Engineer: A lone tryptophan sits in a helix of this site on the SMI1/KNR4 family protein from Providencia, and the binder facing it is a nanobody.

The target sequence is: MKISKLFHDSNLVIEYSLPGISEDVFKQCLPFDFLGKNELFNLYSSMNGGYFSKGAYFYRDIFYDIPHGYYNAMEIESFYFIPEKNLYSDALRSIPEVWQLRKNNLSAITDFYDCRIPFAGDAGDHDFCLNINSGKIEYFKLGLNKEEDECVIVAPSFRDFCTNIQSTRRK

The starting nanobody is: QVQLVESGGGLVQPGGRLRLSCAASGFTSIILRMQWYRQSPGTERELVAAIAMLANWTDYGDSVKGRFTISRDNAKTTVYLEMNSLKPEDTATYYCSAKDIDDEYWGRGTQVTVSS

Predicted structure:
């Protein structure tokens, strides 16, 4: 099993993961300083992206008070990969590819991505992002027209996010 | 086919200002970072300024902080260097550099001369 130590649920099933990358490859893809950089590299040095073929779930109420009836359970489809020369994936999208795609879209969402690295997504083309100024994990829903209503906080850090991903839904 | 074209160099008096441009074209991979370096005869090339193309992040060499500003226009795939309060020691050939996921590319350079 090539699952990263950051994923504590041993029942998570990850497919199509690429080999872990060197620090040089990581720095070439993300060539700037940011909060959470070491935690992100910790994952990608051992596991470069991956698809959760048997489900992956995150519950925001682990870290935050979630109002009754408001968005708590989140599904993760895949982690995006970090590309390098002659490395391809038919199954996964890359971080720079997704990031550029979001920044080339219409309107106010482009400013959101100026300070947030999309590293994972759900089936609805919504991204889990690392906020480069705070190190927190945030989730952004595409296609809505109100900025504050479109962004939700998910976890206090990349480590907290990864370590609390669950293979099954709560009952 | 990758091309980096610098422009905006010239002769200017001390205390003057210039704006350099670097237009990138022919890239098939996403450009991740662009930079300005400079070199005077008999010296090593030094970093002047750098900008991330996807994130809001910049960096500057110590000798130019507060006087120079790097910016970008992603729609034109172009970066700029606003150079204010120019000094004779800023005289150099200024080179644009770009990194994509595959390689680092360099322009031919543009000459900046600060002289009375």
């Amino acid at each position: 099993m090539k699952i990263s130590k950051l994923f504590h649920d041993s029942n998570l099933v990850i497919e199509y993961s690429l080999p872990g990358i060197s620090e040089d490859v990581f720095k070439q893809c993300l060539p700037f300083d940011f909060l959470g950089k070491n935690e992100l590299f910790n994952l990608y040095s051992s596991m470069n992206g991956g698809y959760f073929s048997k489900g992956a779930y995150f519950y925001r109420d682990i870290f935050y008070d979630i109002p009754h009836g408001y968005y708590n359970a989140m599904e993760i489809e895949s982690f995006y990969f970090i590309p390098e020369k002659n490395l391809y994936s038919d199954a996964l999208r890359s971080i720079p590819e997704v990031w550029q795609l979001r920044k080339n879209n219409l309107s106010a969402i482009t400013d959101f991505y100026d300070c947030r690295i999309p590293f994972a997504g759900d089936a609805g083309d919504h991204d889990f992002c690392l906020n480069i100024n705070s190190g927190k994990i945030e989730y952004f829903k595409l296609g809505l027209n109100k900025e504050e209503d479109e962004c939700v906080i998910v976890a206090p850090s990349f480590r907290d996010f990864c370590t609390n991903i669950q293979s099954t839904r709560r009952k | 086919q990758v091309q980096l074209v610098e422009s905006g160099g010239g002769l200017v008096q001390p205390g003057g200002r210039l704006r350099l441009s670097c237009a990138a074209s022919g890239f098939t991979s996403i450009i991740l970072r662009m930079q300005w370096y400079r070199q005077s005869p008999g010296t090593e090339r030094e970093l002047v300024a750098a900008i991330a193309m996807l994130a809001n992040w910049t960096d500057y060499g110590d000798s130019v902080k507060g006087r120079f500003t790097i910016s970008r226009d992603n729609a034109k795939t172009t970066v700029y260097l606003e150079m204010n309060s120019l000094k004779p020691e800023d005289t150099a050939t200024y080179y644009c550099s770009a990194k994509d996921i595959d390689d680092e590319y360099w322009g031919r350079g543009t000459q900046v001369t600060v002289s009375s």

How do they meet?

Analyst: Both structures and outcomes here are computational estimates, with nothing measured. Numbering runs sequentially along each chain, without an antibody scheme. The binder's CDR2 lies against that tryptophan, target W99, and the target's loop residue F32. CDR1 covers target P31 and P96, while CDR3 reaches target Q28 and the loop from P83 to K85.

Engineer: What does A55H do in the binder's CDR2?

Analyst: It is predicted to be severely damaging. The alanine's methyl group rests against target F32 and W99, and with histidine the nanobody cannot be placed reliably. A larger, polar ring probably does not fit beside those aromatics. The starting design remains the incumbent, the best so far.

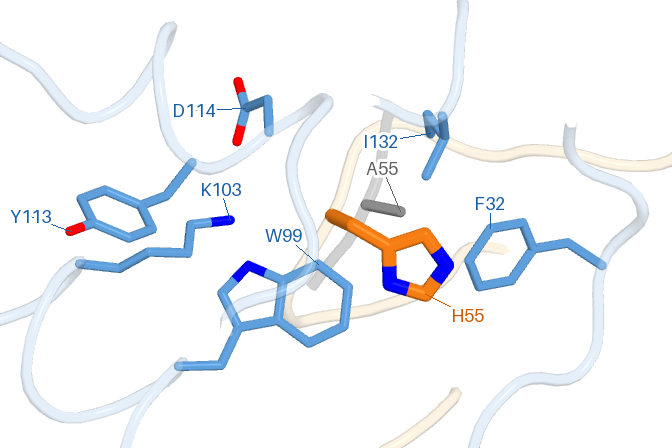
Binder change A55H is shown with the old side chain gray, the new one orange, and target residues including F32 and W99 blue. Throughout, dashed lines are the polar contacts of just the one model drawn; the text counts only contacts that most of the models share.

Engineer: What about L32R in CDR1 with L54F in CDR2?

Analyst: That variant is far inferior by the score. Binder L32 ordinarily touches target C29, P31 and P96, and binder L54 lies along target P96, W99 and Q100. No dependable binding arrangement emerges for the pair. Either charge on a nonpolar patch or an oversized ring could be responsible.

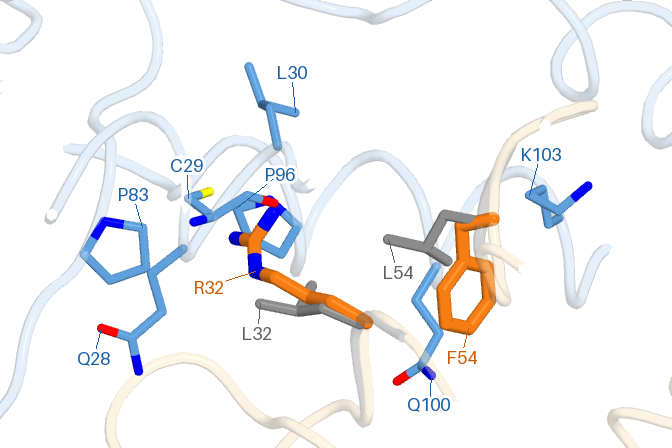
Binder changes L32R and L54F are overlaid on the incumbent's pose, near target C29, P96 and Q100.

Engineer: And A55L with I101K in CDR3?

Analyst: Heavy damage is predicted, and the variant's placement is uncertain. Leucine adds bulk beside target F32 and W99, while lysine replaces an isoleucine that meets target C29 and P83. Crowding and lost nonpolar contact are both plausible, but their effects cannot be separated.

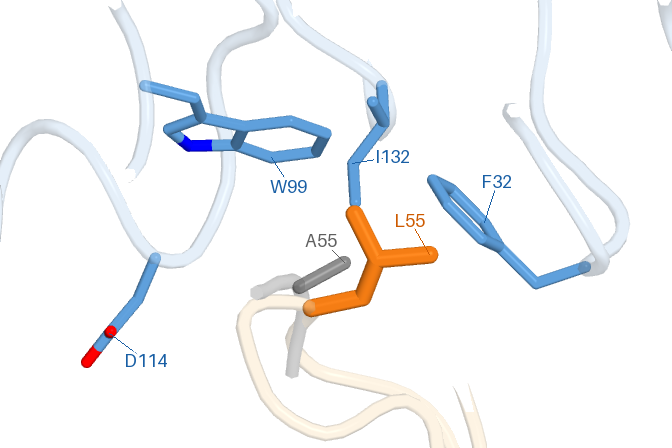
Binder change A55L is overlaid on the incumbent's pose, beside target F32 and W99.

Engineer: How do R33L in CDR1 and D102N in CDR3 fare?

Analyst: Together they are predicted to be advantageous, and this variant becomes the incumbent. Leucine gives up the arginine's hydrogen bond to the backbone of target P31 but stays against the proline. Asparagine settles onto target K85, where aspartate only grazes Q28 and K85, and binder I101 picks up target E84. A nonpolar side chain may suit the proline ring, though neither change can take the credit alone.

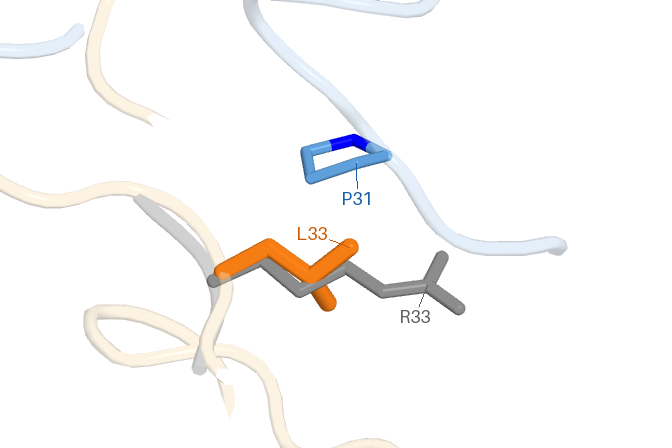
Binder change R33L is shown beside target P31.

Engineer: From there, what does L33F do?

Analyst: It is inferior by the score, so leucine stays. Phenylalanine still meets target P31, but binder L32 loses target C29 and P31, and binder I101 loses target Q28. The ring seems to displace its neighbors, and a new salt bridge from framework R72 to target D114 does not make up for it.

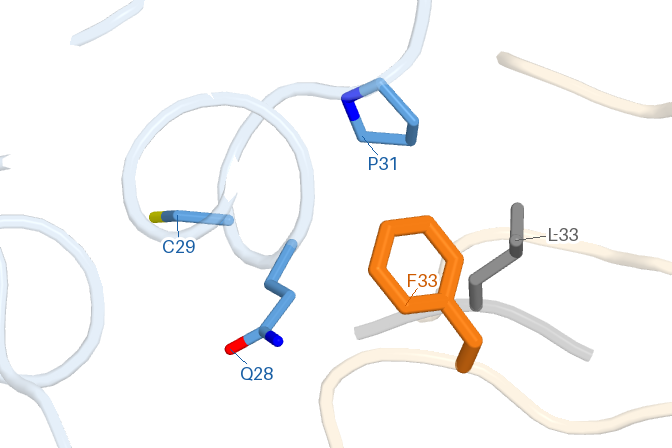
Binder change L33F appears with target Q28, C29 and P31.

Engineer: And L32Y, next door?

Analyst: This is predicted to be tolerated, with no gain to carry forward. Tyrosine keeps target C29 and P96 and trades P31 for Q28. Binder I101 meanwhile leaves target Q28 and C29 and reaches K85, so the exchanges may roughly cancel.

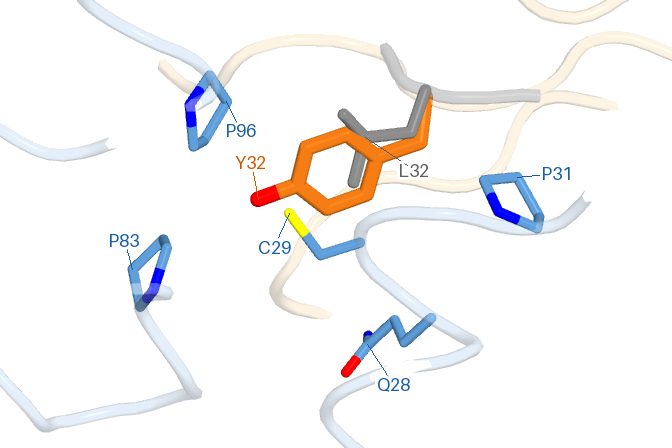
Binder change L32Y is shown among target Q28, C29, P31 and P96.

Engineer: What happens with L54Y and N56F, both in CDR2?

Analyst: The variant is greatly inferior by the score. In the incumbent, L54 lies on the helix bearing target W99 and its backbone hydrogen-bonds to target K103, while binder N56 pairs backbone to backbone with target D114. The variant has no trustworthy placement. Two added rings may keep the loop from seating closely enough for those bonds.

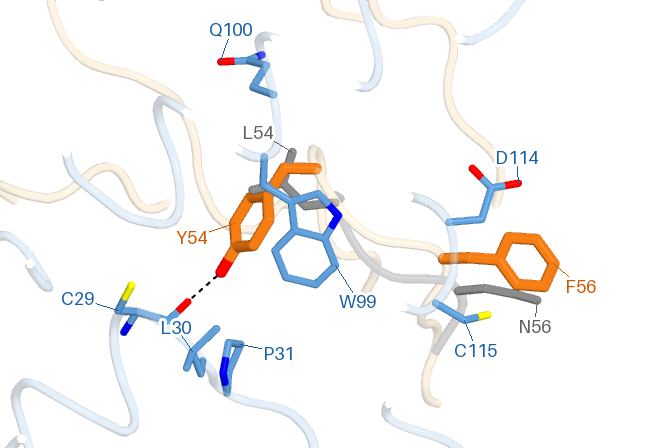
Binder changes L54Y and N56F appear with target residues including W99, Q100 and D114.

Engineer: How about I30P in CDR1 with I101D?

Analyst: The pair is predicted to be strongly damaging. Proline retains the isoleucine's contacts with target P96 and Q100. Aspartate keeps only target P83, shedding Q28, C29 and E84, and binder L32 comes off target P31. A short acid may suit this partly nonpolar patch poorly, especially near a glutamate, but proline could also distort CDR1.

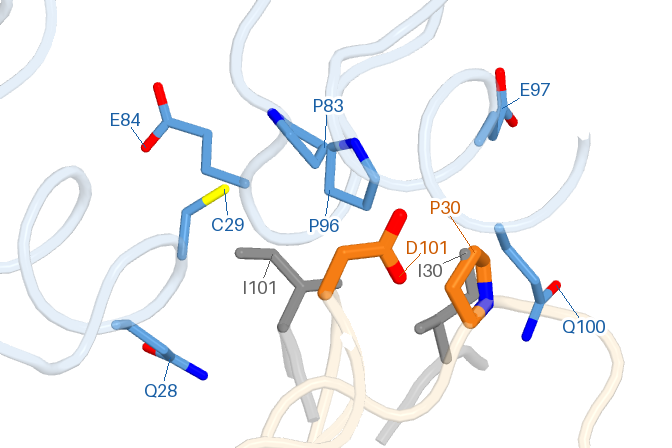
Binder changes I30P and I101D are shown with target C29, P83, E84, P96 and Q100.

Engineer: What does W57Y do in CDR2?

Analyst: It comes out about level by the score, and tryptophan is retained. Either ring rests against target F32, which suggests that a smaller aromatic face is enough.

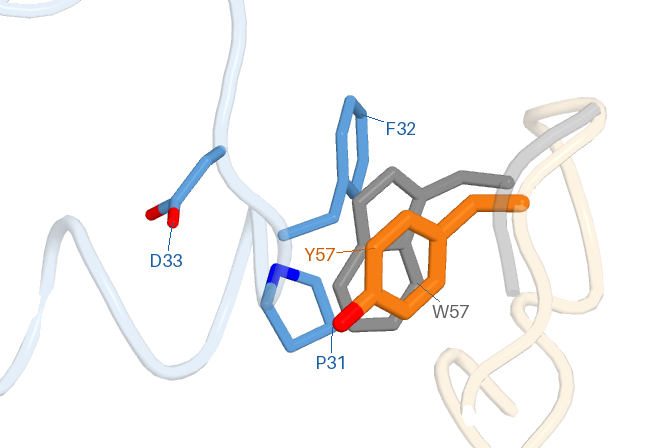
Binder change W57Y is shown beside target P31, F32 and D33.

Engineer: And N56M with N102K?

Analyst: These are predicted to be tolerated together, leaving the incumbent in place. Methionine preserves the contact and hydrogen bond with target D114, plausibly because a bond between backbones needs no asparagine side chain. Lysine only brushes target K85, a looser contact than the asparagine's, while binder I30 gains target E97.

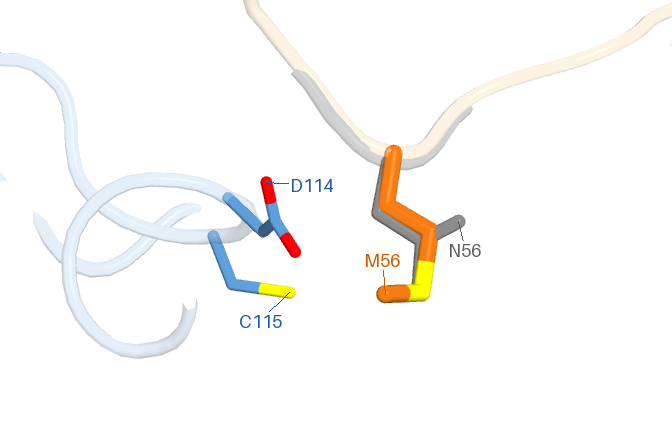
Binder change N56M appears with target D114 and C115.

Engineer: What about D100N in CDR3?

Analyst: By the score it makes little difference, and it is not kept. Binder D100 hydrogen-bonds through its backbone to target Q28, whereas asparagine has no lasting target contact. That bond apparently contributes little.

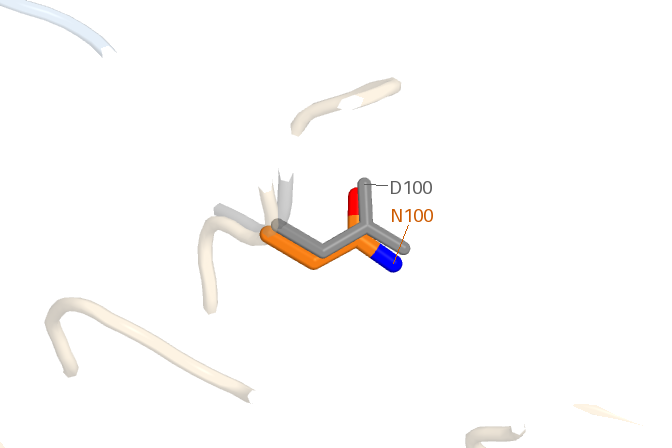
Binder change D100N is shown with no target residue near enough to draw.

Engineer: And K99R, just before it?

Analyst: The prediction is neutral, so lysine stays. It has no consistent contact with the target, and arginine merely skims target P31. Swapping positive side chains at the fringe probably alters little.

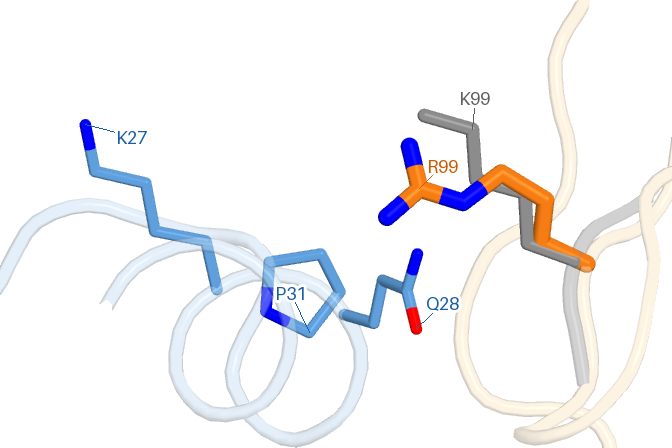
Binder change K99R is shown near target K27, Q28 and P31.

Engineer: How does L32S combine with L33W?

Analyst: The combination is far inferior by the score. Serine only glances off target Q28 and C29, where leucine covers C29, P31 and P96. Tryptophan remains on target P31, and binder I30 gains target E97, but binder I101 loses target Q28 and C29. Too little nonpolar surface at one position and too much bulk at the next may both contribute.

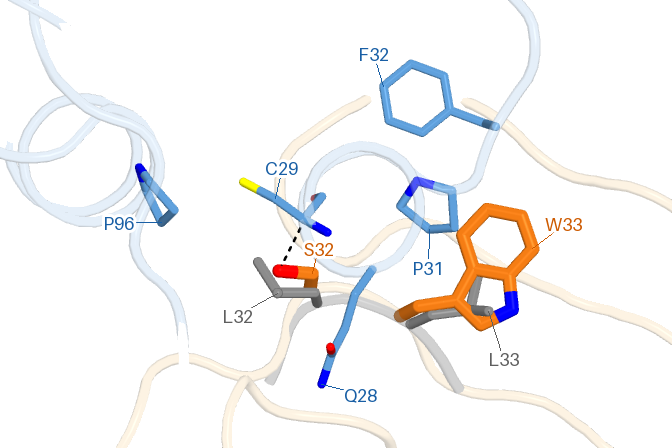
Binder changes L32S and L33W appear among target C29, P31, F32 and P96.

Engineer: What does N102Y do?

Analyst: It is superior by the score and becomes the incumbent. Asparagine meets only target K85, while tyrosine spans E84 and K85, probably laying its ring along their side-chain carbons. Binder L54 gains further contact with target K103, and the backbone of binder D103 bonds to target Q28. Binder I101 moves from target Q28 and C29 to P96, which binder L32 releases. The benefit may therefore include this wider resettling.

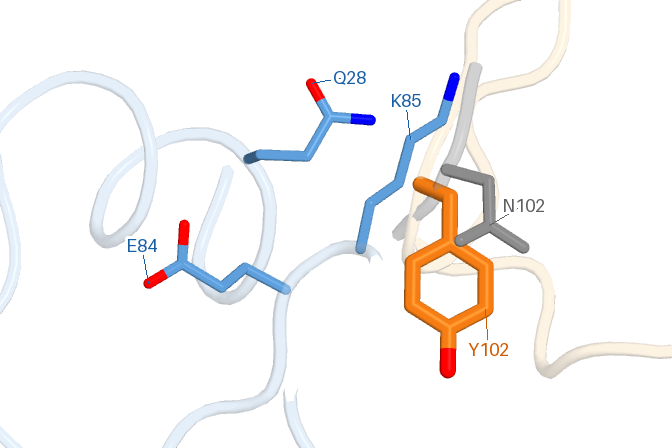
Binder change N102Y is shown with target Q28, E84 and K85.

Engineer: How does L32Y fare on this incumbent?

Analyst: Here it is predicted to be damaging. Tyrosine adds target Q28 and P96 to the leucine's C29 and P31. Binder A52 also gains target F32, and binder I101 forms a backbone bond to target Q28. However, binder Y102, I101 and L54 lose their packing against target E84, P96 and K103, respectively. Those contacts arrive with N102Y, which may explain why a previously tolerated change now has a cost.

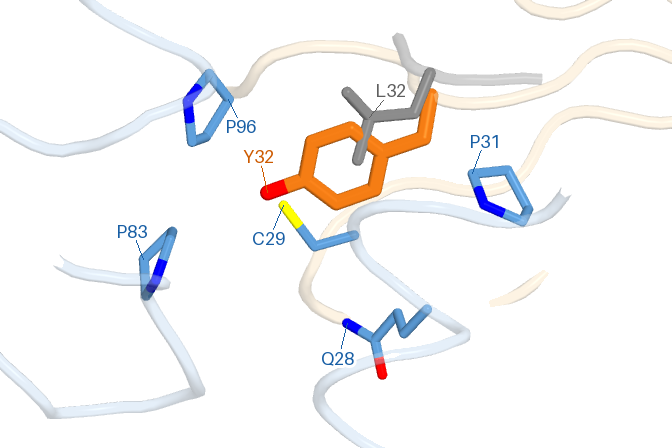
Binder change L32Y appears beside target Q28, C29, P31 and P96.

Engineer: What about I30V with Y102D?

Analyst: The score rates this variant inferior. Valine keeps target P96 and Q100, but aspartate loses target E84 and scarcely reaches K85, despite their opposite charges. Binder L32 trades target P31 for P96, binder I101 loses that same P96, and binder D100 loses its bond to target Q28. Removing the ring is a likely cause, although valine may share the blame.

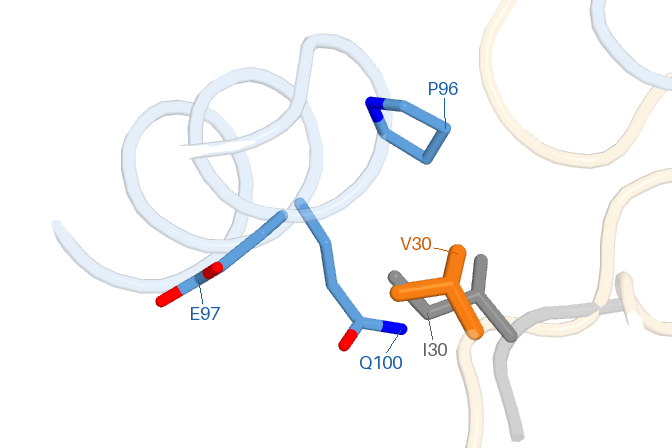
Binder change I30V is shown near target P96, E97 and Q100.

Engineer: And Y102H alone?

Analyst: That is predicted to be damaging. Histidine holds target K85 but not E84, and binder D103 loses its salt bridge to target K85. Target P96 passes from binder I101 back to L32. The smaller ring seems unable to span the loop as tyrosine does.

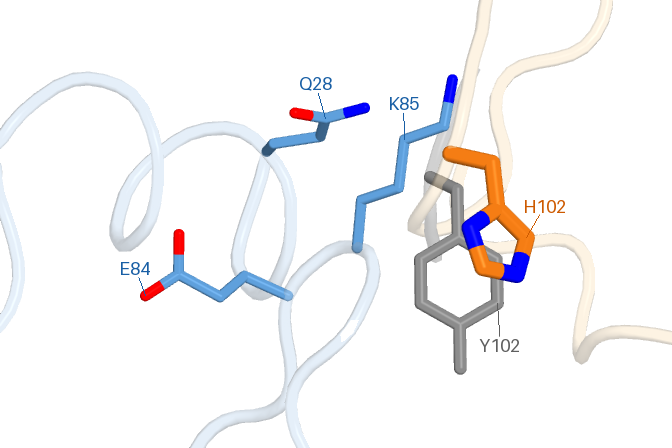
Binder change Y102H appears with target Q28, E84 and K85.

Engineer: Which design is best overall?

Analyst: The one carrying R33L and D102Y, the latter reached through asparagine. It is far superior to the start by the score, and its interface is predicted with confidence.

Its sequence is: QVQLVESGGGLVQPGGRLRLSCAASGFTSIILLMQWYRQSPGTERELVAAIAMLANWTDYGDSVKGRFTISRDNAKTTVYLEMNSLKPEDTATYYCSAKDIYDEYWGRGTQVTVSS

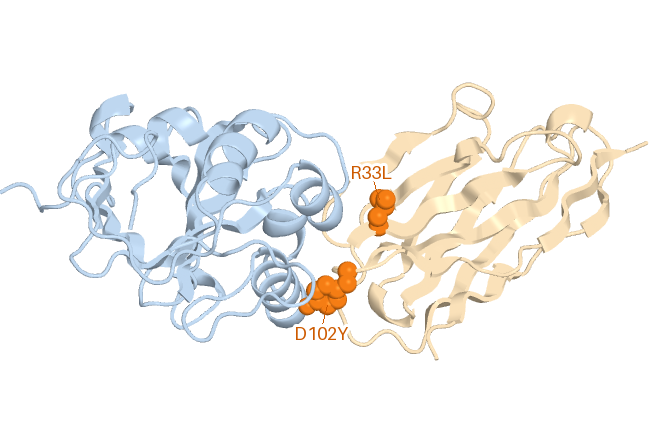
The whole final complex shows the target pale blue, the binder pale orange, and the side chains from R33L and D102Y as orange spheres.

Engineer: What does this target want from a binder?

Analyst: The predictions favor moderately sized nonpolar side chains in CDR1: I30 against target P96 and Q100, L32 against target C29 and P31, and L33 on that same proline. In CDR2 they favor L54 along the target's W99 helix, a tiny A55 beside target F32 and W99, and tryptophan or tyrosine at binder position 57. Binder position 56 appears to serve mainly through its backbone bond to target D114. In CDR3 they favor nonpolar I101 by target P83 and P96, and Y102 across target E84 and K85, with binder D103 pairing with that lysine.

On the binder, they argue against histidine at 55 or 102, phenylalanine at 33, and tyrosine at 32 once Y102 is present. Less certainly, because the evidence comes from paired changes, they discourage aromatics at 54, leucine at 55, arginine or serine at 32, and charge at 101.